# Side-chain substitutions in a minibinder against an ArsR family transcriptional regulator

A tryptophan, its broad indole ring offering both a packing surface and a hydrogen-bond donor, was the most distinctive residue of this largely helical site on an ArsR family transcriptional regulator. All structures were computed, so every effect on binding is a prediction, not a measurement.

Target sequence: MATPSALDRTLAALADPTRRGVVDRLRRRPHPAGELAAAFDMSPPAMSRHLRVLRQTGLVEERIDADDARVRVYSLRPEPFAALRGWLDEVESFWGDPFGAFKAHAERTRGTKPSGGRKSGRPLPPTAPSRPRPT

Starting 63-residue binder: SEAVELARKAARVLTNFIIFLRENPGLISPETRRRLINQATTMLADAEQIVRDGEREEAEAAQ

Modelled complex:
């Protein structure tokens, strides 16, 4: 069962204009689900589907209201945005090798067992044999 | 917005990544290269949509 990268999932979730609008409102303050449905003029089940995507992607969190256990309040989680921006900064800083992490990940998921991963303080270029393959 | 800022950065990085992979076909297996280009292309399309929508919103707000 393959899971898309966090960047892929986040971009896919945010490509929908309703979900972007929800994120923008939640950046300002938490909202109950009913408030969001009303604000976007949609049925509670339709808004619930959007909120489920955002929650499963990790962009929002759900809390039961302290005074009414049937009320679900949604808040934005800012950590995924900061983490993805930081990761993109690191990738960009490697001029001729912006995607060594992608390459290493992709080769690892081929089912090949690494036998002697070598780590140093200096990243290896993408063409260097840093991971032995079974021969 | 945070979504637009993330999308702009992602689009720049993904564009360079796709170019890099296309220009270096012997770097990794052909199957892995194809899969990475396909994934990056899908991600780039999403990022570009977010950026286009955000630029439209900014232009409207500047009126």
């Amino acid at each position: 069962m393959a899971t898309p990268s966090a960047l892929d999932r986040t971009l896919a979730a945010l490509a929908d204009p309703t979900r972007r609008g929800v994120v923008d409102r939640l950046r300002r303050r938490p909202h109950p689900a009913g408030e969001l449905a009303a604000a976007f003029d949609m049925s509670p089940p339709a808004m619930s589907r959007h909120l489920r995507v955002l929650r499963q992607t990790g962009l929002v969190e759900e809390r039961i209201d302290a005074d009414d256990a049937r009320v679900r309040v949604y808040s934005l989680r800012p950590e995924p945005f900061a983490a993805l921006r930081g990761w993109l900064d690191e990738v960009e800083s490697f001029w001729g090798d912006p995607f060594g992490a992608f390459k290493a990940h992709a080769e690892r998921t081929r089912g090949t067992k690494p036998s002697g991963g070598r780590k140093s303080g200096r990243p290896l270029p993408p063409t260097a044999p840093s991971r032995p393959r079974p021969t | 917005s945070e979504a637009v800022e993330l999308a702009r950065k992602a689009a720049r990085v993904l564009t360079n990544f796709i170019i890099f992979l296309r220009e270096n076909p012997g770097l990794i297996s052909p199957e892995t290269r194809r899969r990475l280009i396909n994934q990056a292309t899908t991600m780039l399309a999403d990022a570009e949509q977010i950026v286009r929508d955000g630029e439209r919103e900014e232009a409207e707000a500047a009126q």

The binder's first helix lay along the target's Phe81, Leu84, Leu88 and Val91, which lead toward that tryptophan, Trp95. Its second helix covered the target's Leu7, Leu11, Ala15 and Arg20. All substitutions were in the binder, and each design was compared with the current lead, initially the starting sequence.

## 1. L14W and L27E

Together, L14W and L27E gave a poorer predicted binder. The binder's Leu14, in the first helix, had only grazed the target's Leu11, and its loop residue Leu27 had no consistent partner. The variant could not be placed reliably on the target, so contacts did not explain the loss or assign it to either substitution.

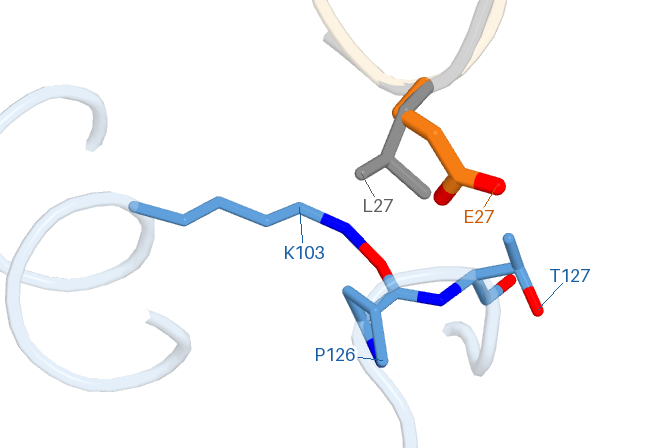
L27E, overlaid on the earlier pose, with the old side chain in gray, the new one in orange, and the target's Lys103, Pro126 and Thr127 in blue. Dashes in these pictures mark polar contacts in a single prediction; the text follows the consensus of the predictions, so the two can differ.

## 2. L27V

L27V left predicted binding about the same. The pose shifted, and the smaller valine met the target's Leu124 from a loop position that had lacked a stable contact. This brought no clear benefit, and the starting sequence remained the current lead.

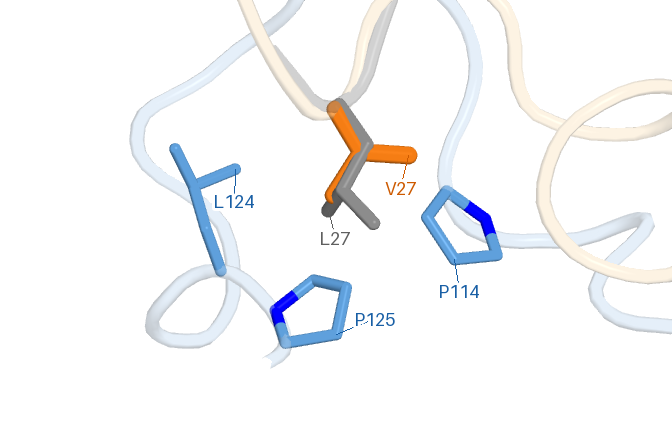
L27V near the target's Pro114, Leu124 and Pro125, with the old binder overlaid on the new pose.

## 3. A10E and M43T

The design carrying A10E and M43T was a much poorer predicted binder. Ala10 in the binder's first helix and Met43 in its second had both rested against the target's Leu7, with Met43 also reaching Asp8. No dependable pose emerged. A charge beside a nonpolar surface and a shorter side chain could each have disrupted packing, but their effects were not separated.

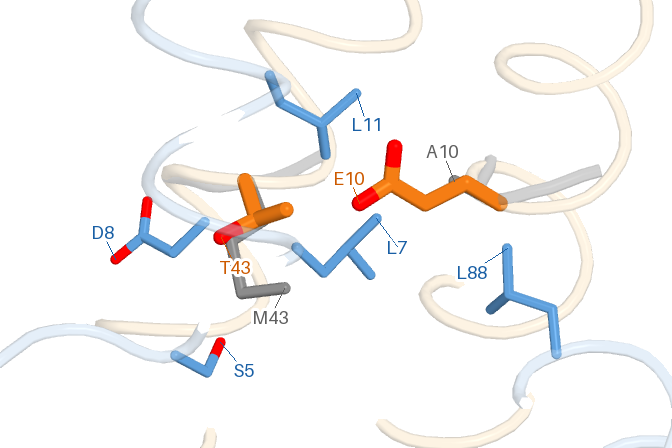
M43T and A10E, overlaid on the earlier pose, near the target's Leu7, Asp8, Leu11 and Leu88.

## 4. I50M

I50M produced a poorer predicted binder. From the second helix, Ile50 had nestled among the target's Leu11, Leu14, Ala15 and Arg20. The variant's placement was uncertain, so it can only be inferred that a compact, branched side chain suited this patch better than flexible methionine.

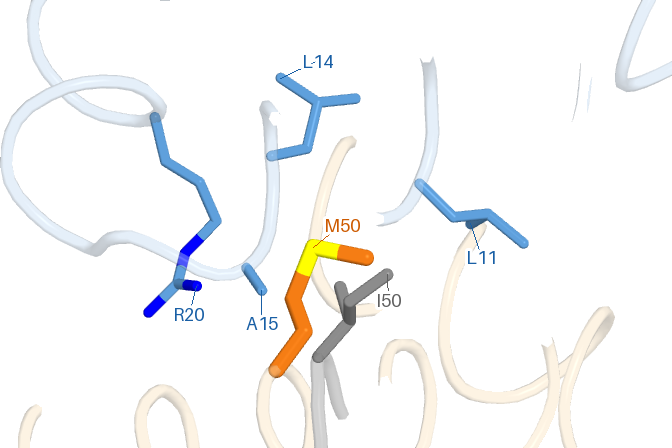
I50M among the target's Leu11, Leu14, Ala15 and Arg20.

## 5. A3I

With A3I, the design became a much better predicted binder. Ala3, near the start of the first helix, had scarcely reached the target's Leu14. In a shifted pose, isoleucine packed against the target's Leu14, Arg20 and Val23, probably filling nonpolar space that a methyl group had left open. This design became the current lead.

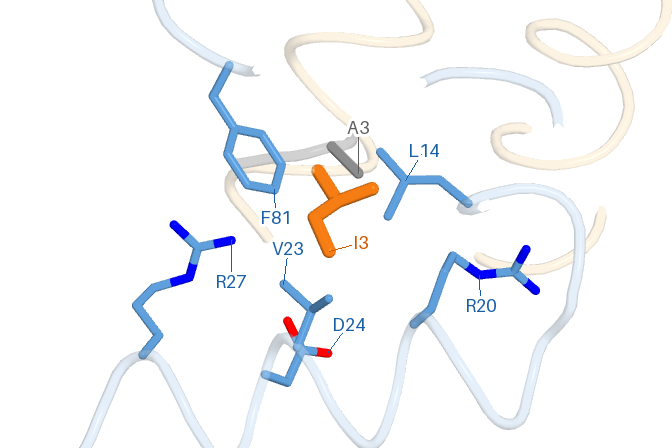
A3I with the target's Leu14, Arg20, Val23 and neighboring residues.

## 6. E2Y and F20K

Adding E2Y and F20K, both in the first helix, yielded a better predicted binder. Tyr2 gave up glutamate's salt bridge to the target's Arg27 but still lay against that residue, while Lys20 retained phenylalanine's contact with the target's Trp95. Both pairings put a cation beside an aromatic ring, which is often favorable, although neither was tested alone.

Elsewhere, the binder's Leu21 met Trp95, its Gln39 hydrogen-bonded to the target's Asp8, and its Lys9 came near the target's similarly charged Arg85. Both substitutions were carried forward.

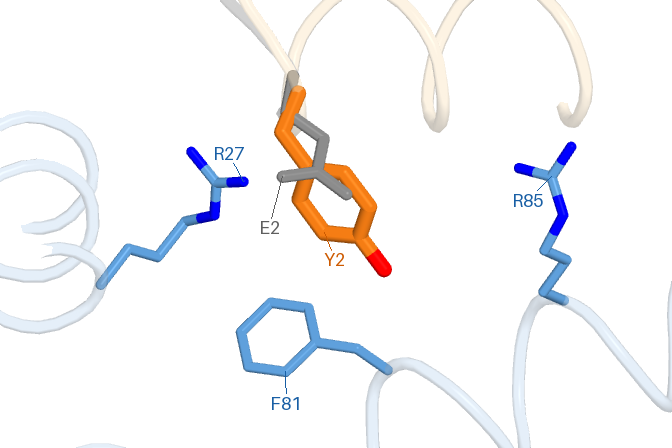
E2Y beside the target's Arg27, Phe81 and Arg85.

## 7. F17I and D46L

F17I combined with D46L made a much poorer predicted binder. Phe17, in the first helix, had contacted the target's Trp87, Val91 and Trp95, whereas isoleucine met Phe102 in an altered pose. The binder's Leu14 and Leu21 also lost their tryptophan contacts, though its Lys9 and Lys20 found new packing. In the second helix, Leu46 touched the target's Leu11 and Ala12 just as aspartate had. The rearrangement suggested a cost to removing the ring, but D46L may also have contributed.

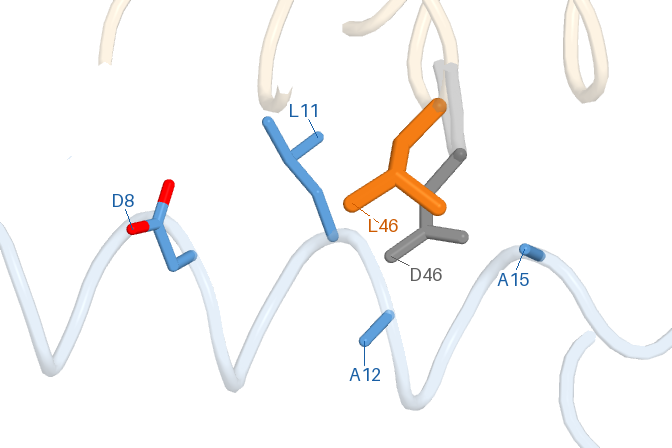
D46L beside the target's Asp8, Leu11, Ala12 and Ala15.

## 8. K9R and L21E

Pairing K9R with L21E in the first helix resulted in a much poorer predicted binder. Arginine preserved lysine's salt bridges to the target's Asp89 and Glu92 and its contact with Leu88. Glu21, however, only brushed the target's Trp95, where leucine had packed. The binder's Phe17 also left Trp87, while its Lys20 gained a hydrogen bond to the Trp95 backbone. Lost nonpolar packing seemed the likelier cause, though an effect of K9R could not be excluded.

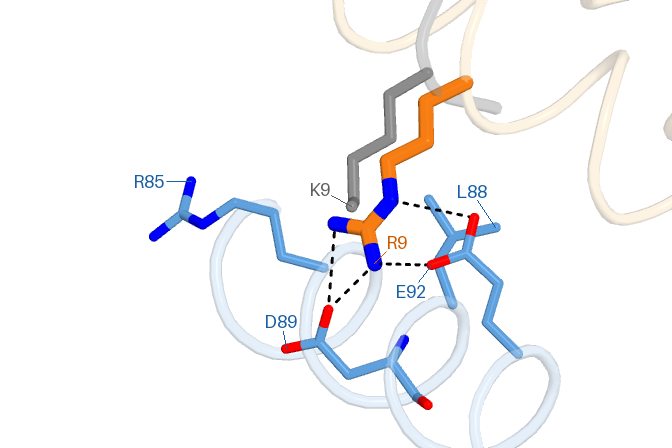
K9R with the target's Arg85, Leu88, Asp89 and Glu92.

## 9. Q39L

Q39L gave a comparable predicted binder and was not retained. This second-helix position exchanged a hydrogen bond to the target's Asp8 for added packing against Pro4, and the binder's Asp46 came close to the like charge of Asp8. The gains and losses may have balanced.

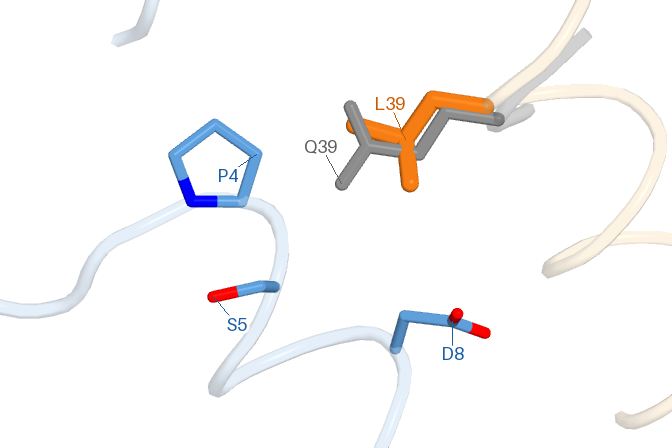
Q39L near the target's Pro4, Ser5 and Asp8.

## 10. K9E

The charge reversal K9E led to a poorer predicted binder. Lys9 had lain against the target's Arg85 and Leu88 and formed salt bridges with Asp89 and Glu92. Glutamate lost these interactions and faced both carboxylates with its own negative charge, presumably turning attraction into repulsion.

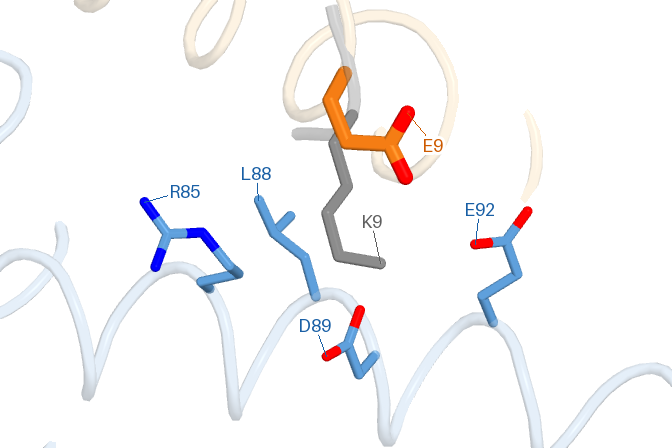
K9E with the target's Arg85, Leu88, Asp89 and Glu92.

## 11. D46A

The D46A design was a poorer predicted binder than the current lead. Aspartate had touched the target's Leu11 and Ala12, but alanine reached only Leu11. Removing the charge apparently did not compensate for covering less of the target helix.

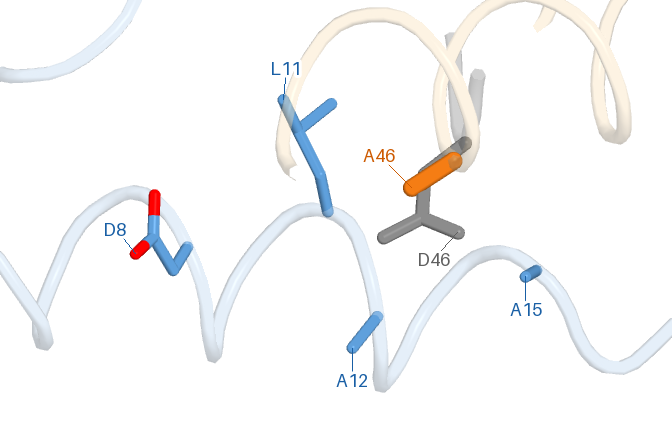
D46A beside the target's Asp8, Leu11, Ala12 and Ala15.

## 12. Q49R

Predicted binding was essentially unchanged by Q49R. Gln49, in the second helix, had hydrogen-bonded to the backbone of the target's Ala15, which arginine merely skimmed. That bond therefore appeared to contribute little, and the current lead was kept.

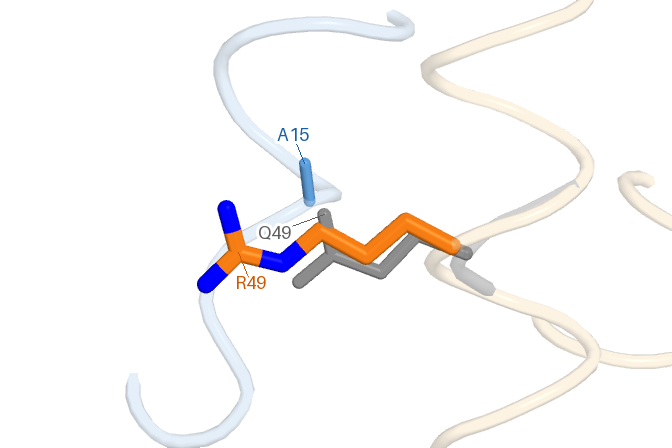
Q49R near the target's Ala15.

## 13. D46W

D46W made the design a poorer predicted binder. Tryptophan kept aspartate's contacts with the target's Leu11 and Ala12, added Ala15 and hydrogen-bonded to Asp8. However, the binder's Gln39 lost its own bond to Asp8, and its Asp53 lost both packing and a salt bridge with the target's Arg20. The bulky ring seemed to gain local contacts at the expense of others along the second helix.

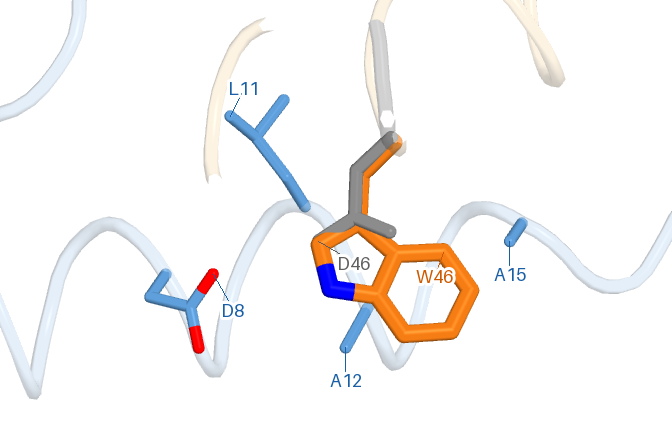
D46W near the target's Asp8, Leu11, Ala12 and Ala15, with the old binder overlaid on the new pose.

## 14. L21A

L21A yielded a poorer predicted binder. Unlike leucine, which had rested on the target's Trp95, alanine had no lasting contact, and the binder's Phe17 separated from the target's Trp87. Leucine may have helped seat this end of the first helix against both tryptophans.

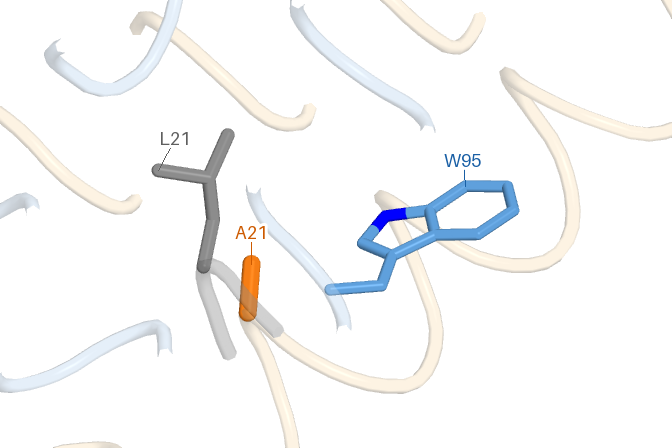
L21A beside the target's Trp95.

## 15. L21V

With L21V, the design was a poorer predicted binder. Valine still touched the target's Trp95, but the binder's Phe17 lost Trp87 and its Gln39 lost the hydrogen bond to Asp8. Nonpolar character alone thus seemed insufficient, and leucine's longer reach probably mattered.

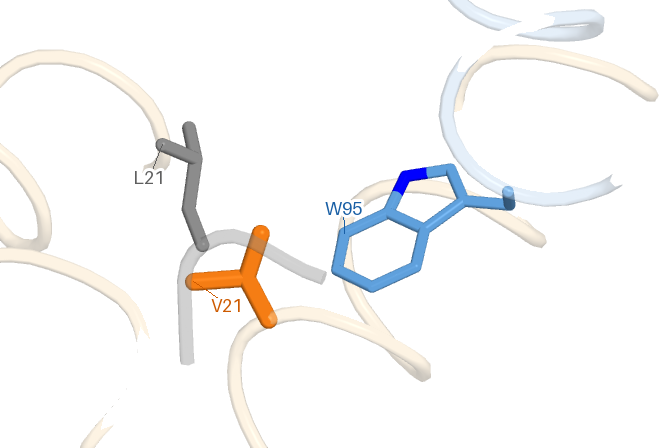
L21V beside the target's Trp95.

## 16. F17Y

The F17Y design was neither a better nor a poorer predicted binder, and it was set aside. Tyrosine held on to the target's Val91 and Trp95 but not Trp87. The binder also lost its Leu21 contact with Trp95 and its Gln39 bond to Asp8. The contacts did not explain why these losses were tolerated.

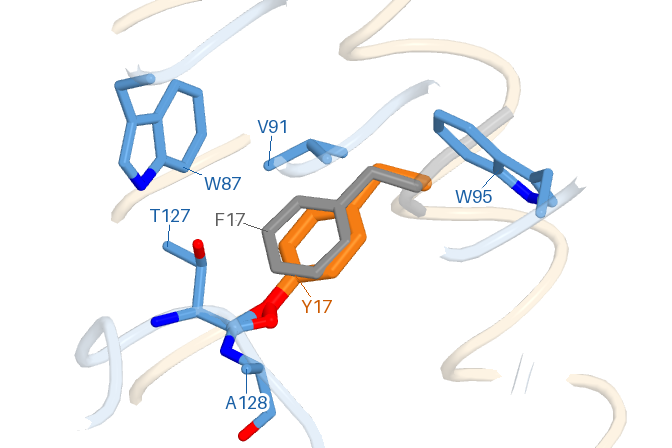
F17Y with the target's Trp87, Val91, Trp95, Thr127 and Ala128.

## 17. F17H

F17H gave a better predicted binder and was retained. Histidine also relinquished the target's Trp87 while staying against Val91 and Trp95, but it added a hydrogen bond to Trp95. The binder's Leu27 gained contact with the target's Phe94 as well. A smaller ring able both to pack and to hydrogen-bond plausibly accounted for the advantage over phenylalanine and tyrosine.

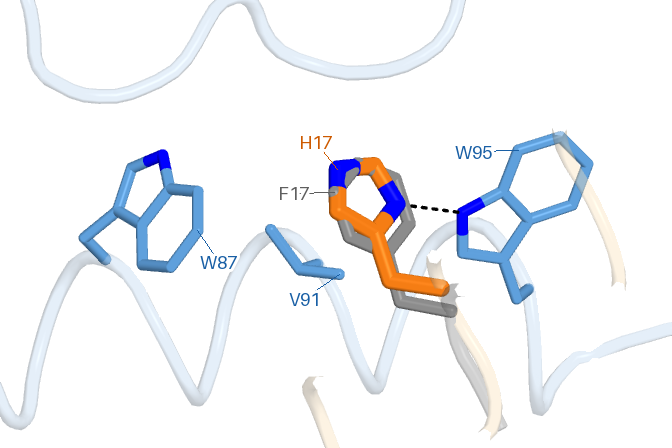
F17H with the target's Trp87, Val91 and Trp95.

## The final design and the target's preferences

The best design overall carried E2Y, A3I, F17H and F20K. It was a much better predicted binder than the starting sequence, and its interface was modeled with confidence.

Final sequence: SYIVELARKAARVLTNHIIKLRENPGLISPETRRRLINQATTMLADAEQIVRDGEREEAEAAQ

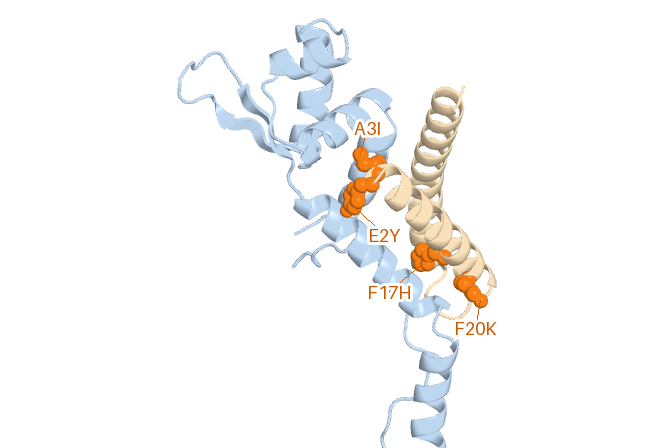
The final complex, with the target in pale blue, the binder in pale orange, and side chains that differ from the start as orange spheres.

On the binder's first helix, the predictions favored a substantial nonpolar side chain at position 3, where isoleucine met the target's Leu14, Arg20 and Val23. The binder's Leu6, Ala10 and Val13 continued this face across the target's Leu84, Leu88 and Val91, flanked by positive charges at position 9, facing Asp89 and Glu92, and position 12, facing Glu92. Around the target's Trp95, the models preferred a ring at position 17, histidine above the others tried, and leucine at 21. Tyr2 and Lys20 were favored as a pair.

On the second helix, the predictions favored keeping isoleucine at 50 and aspartate at 46, with Met43 covering the target's Leu7 and Leu11 and Asp53 pairing with its Arg20. Positions 39 and 49, like loop position 27, each tolerated a substitution. The models argued against a negative charge at 9, shorter side chains at 21, methionine at 50, and either a very small or a very bulky residue at 46.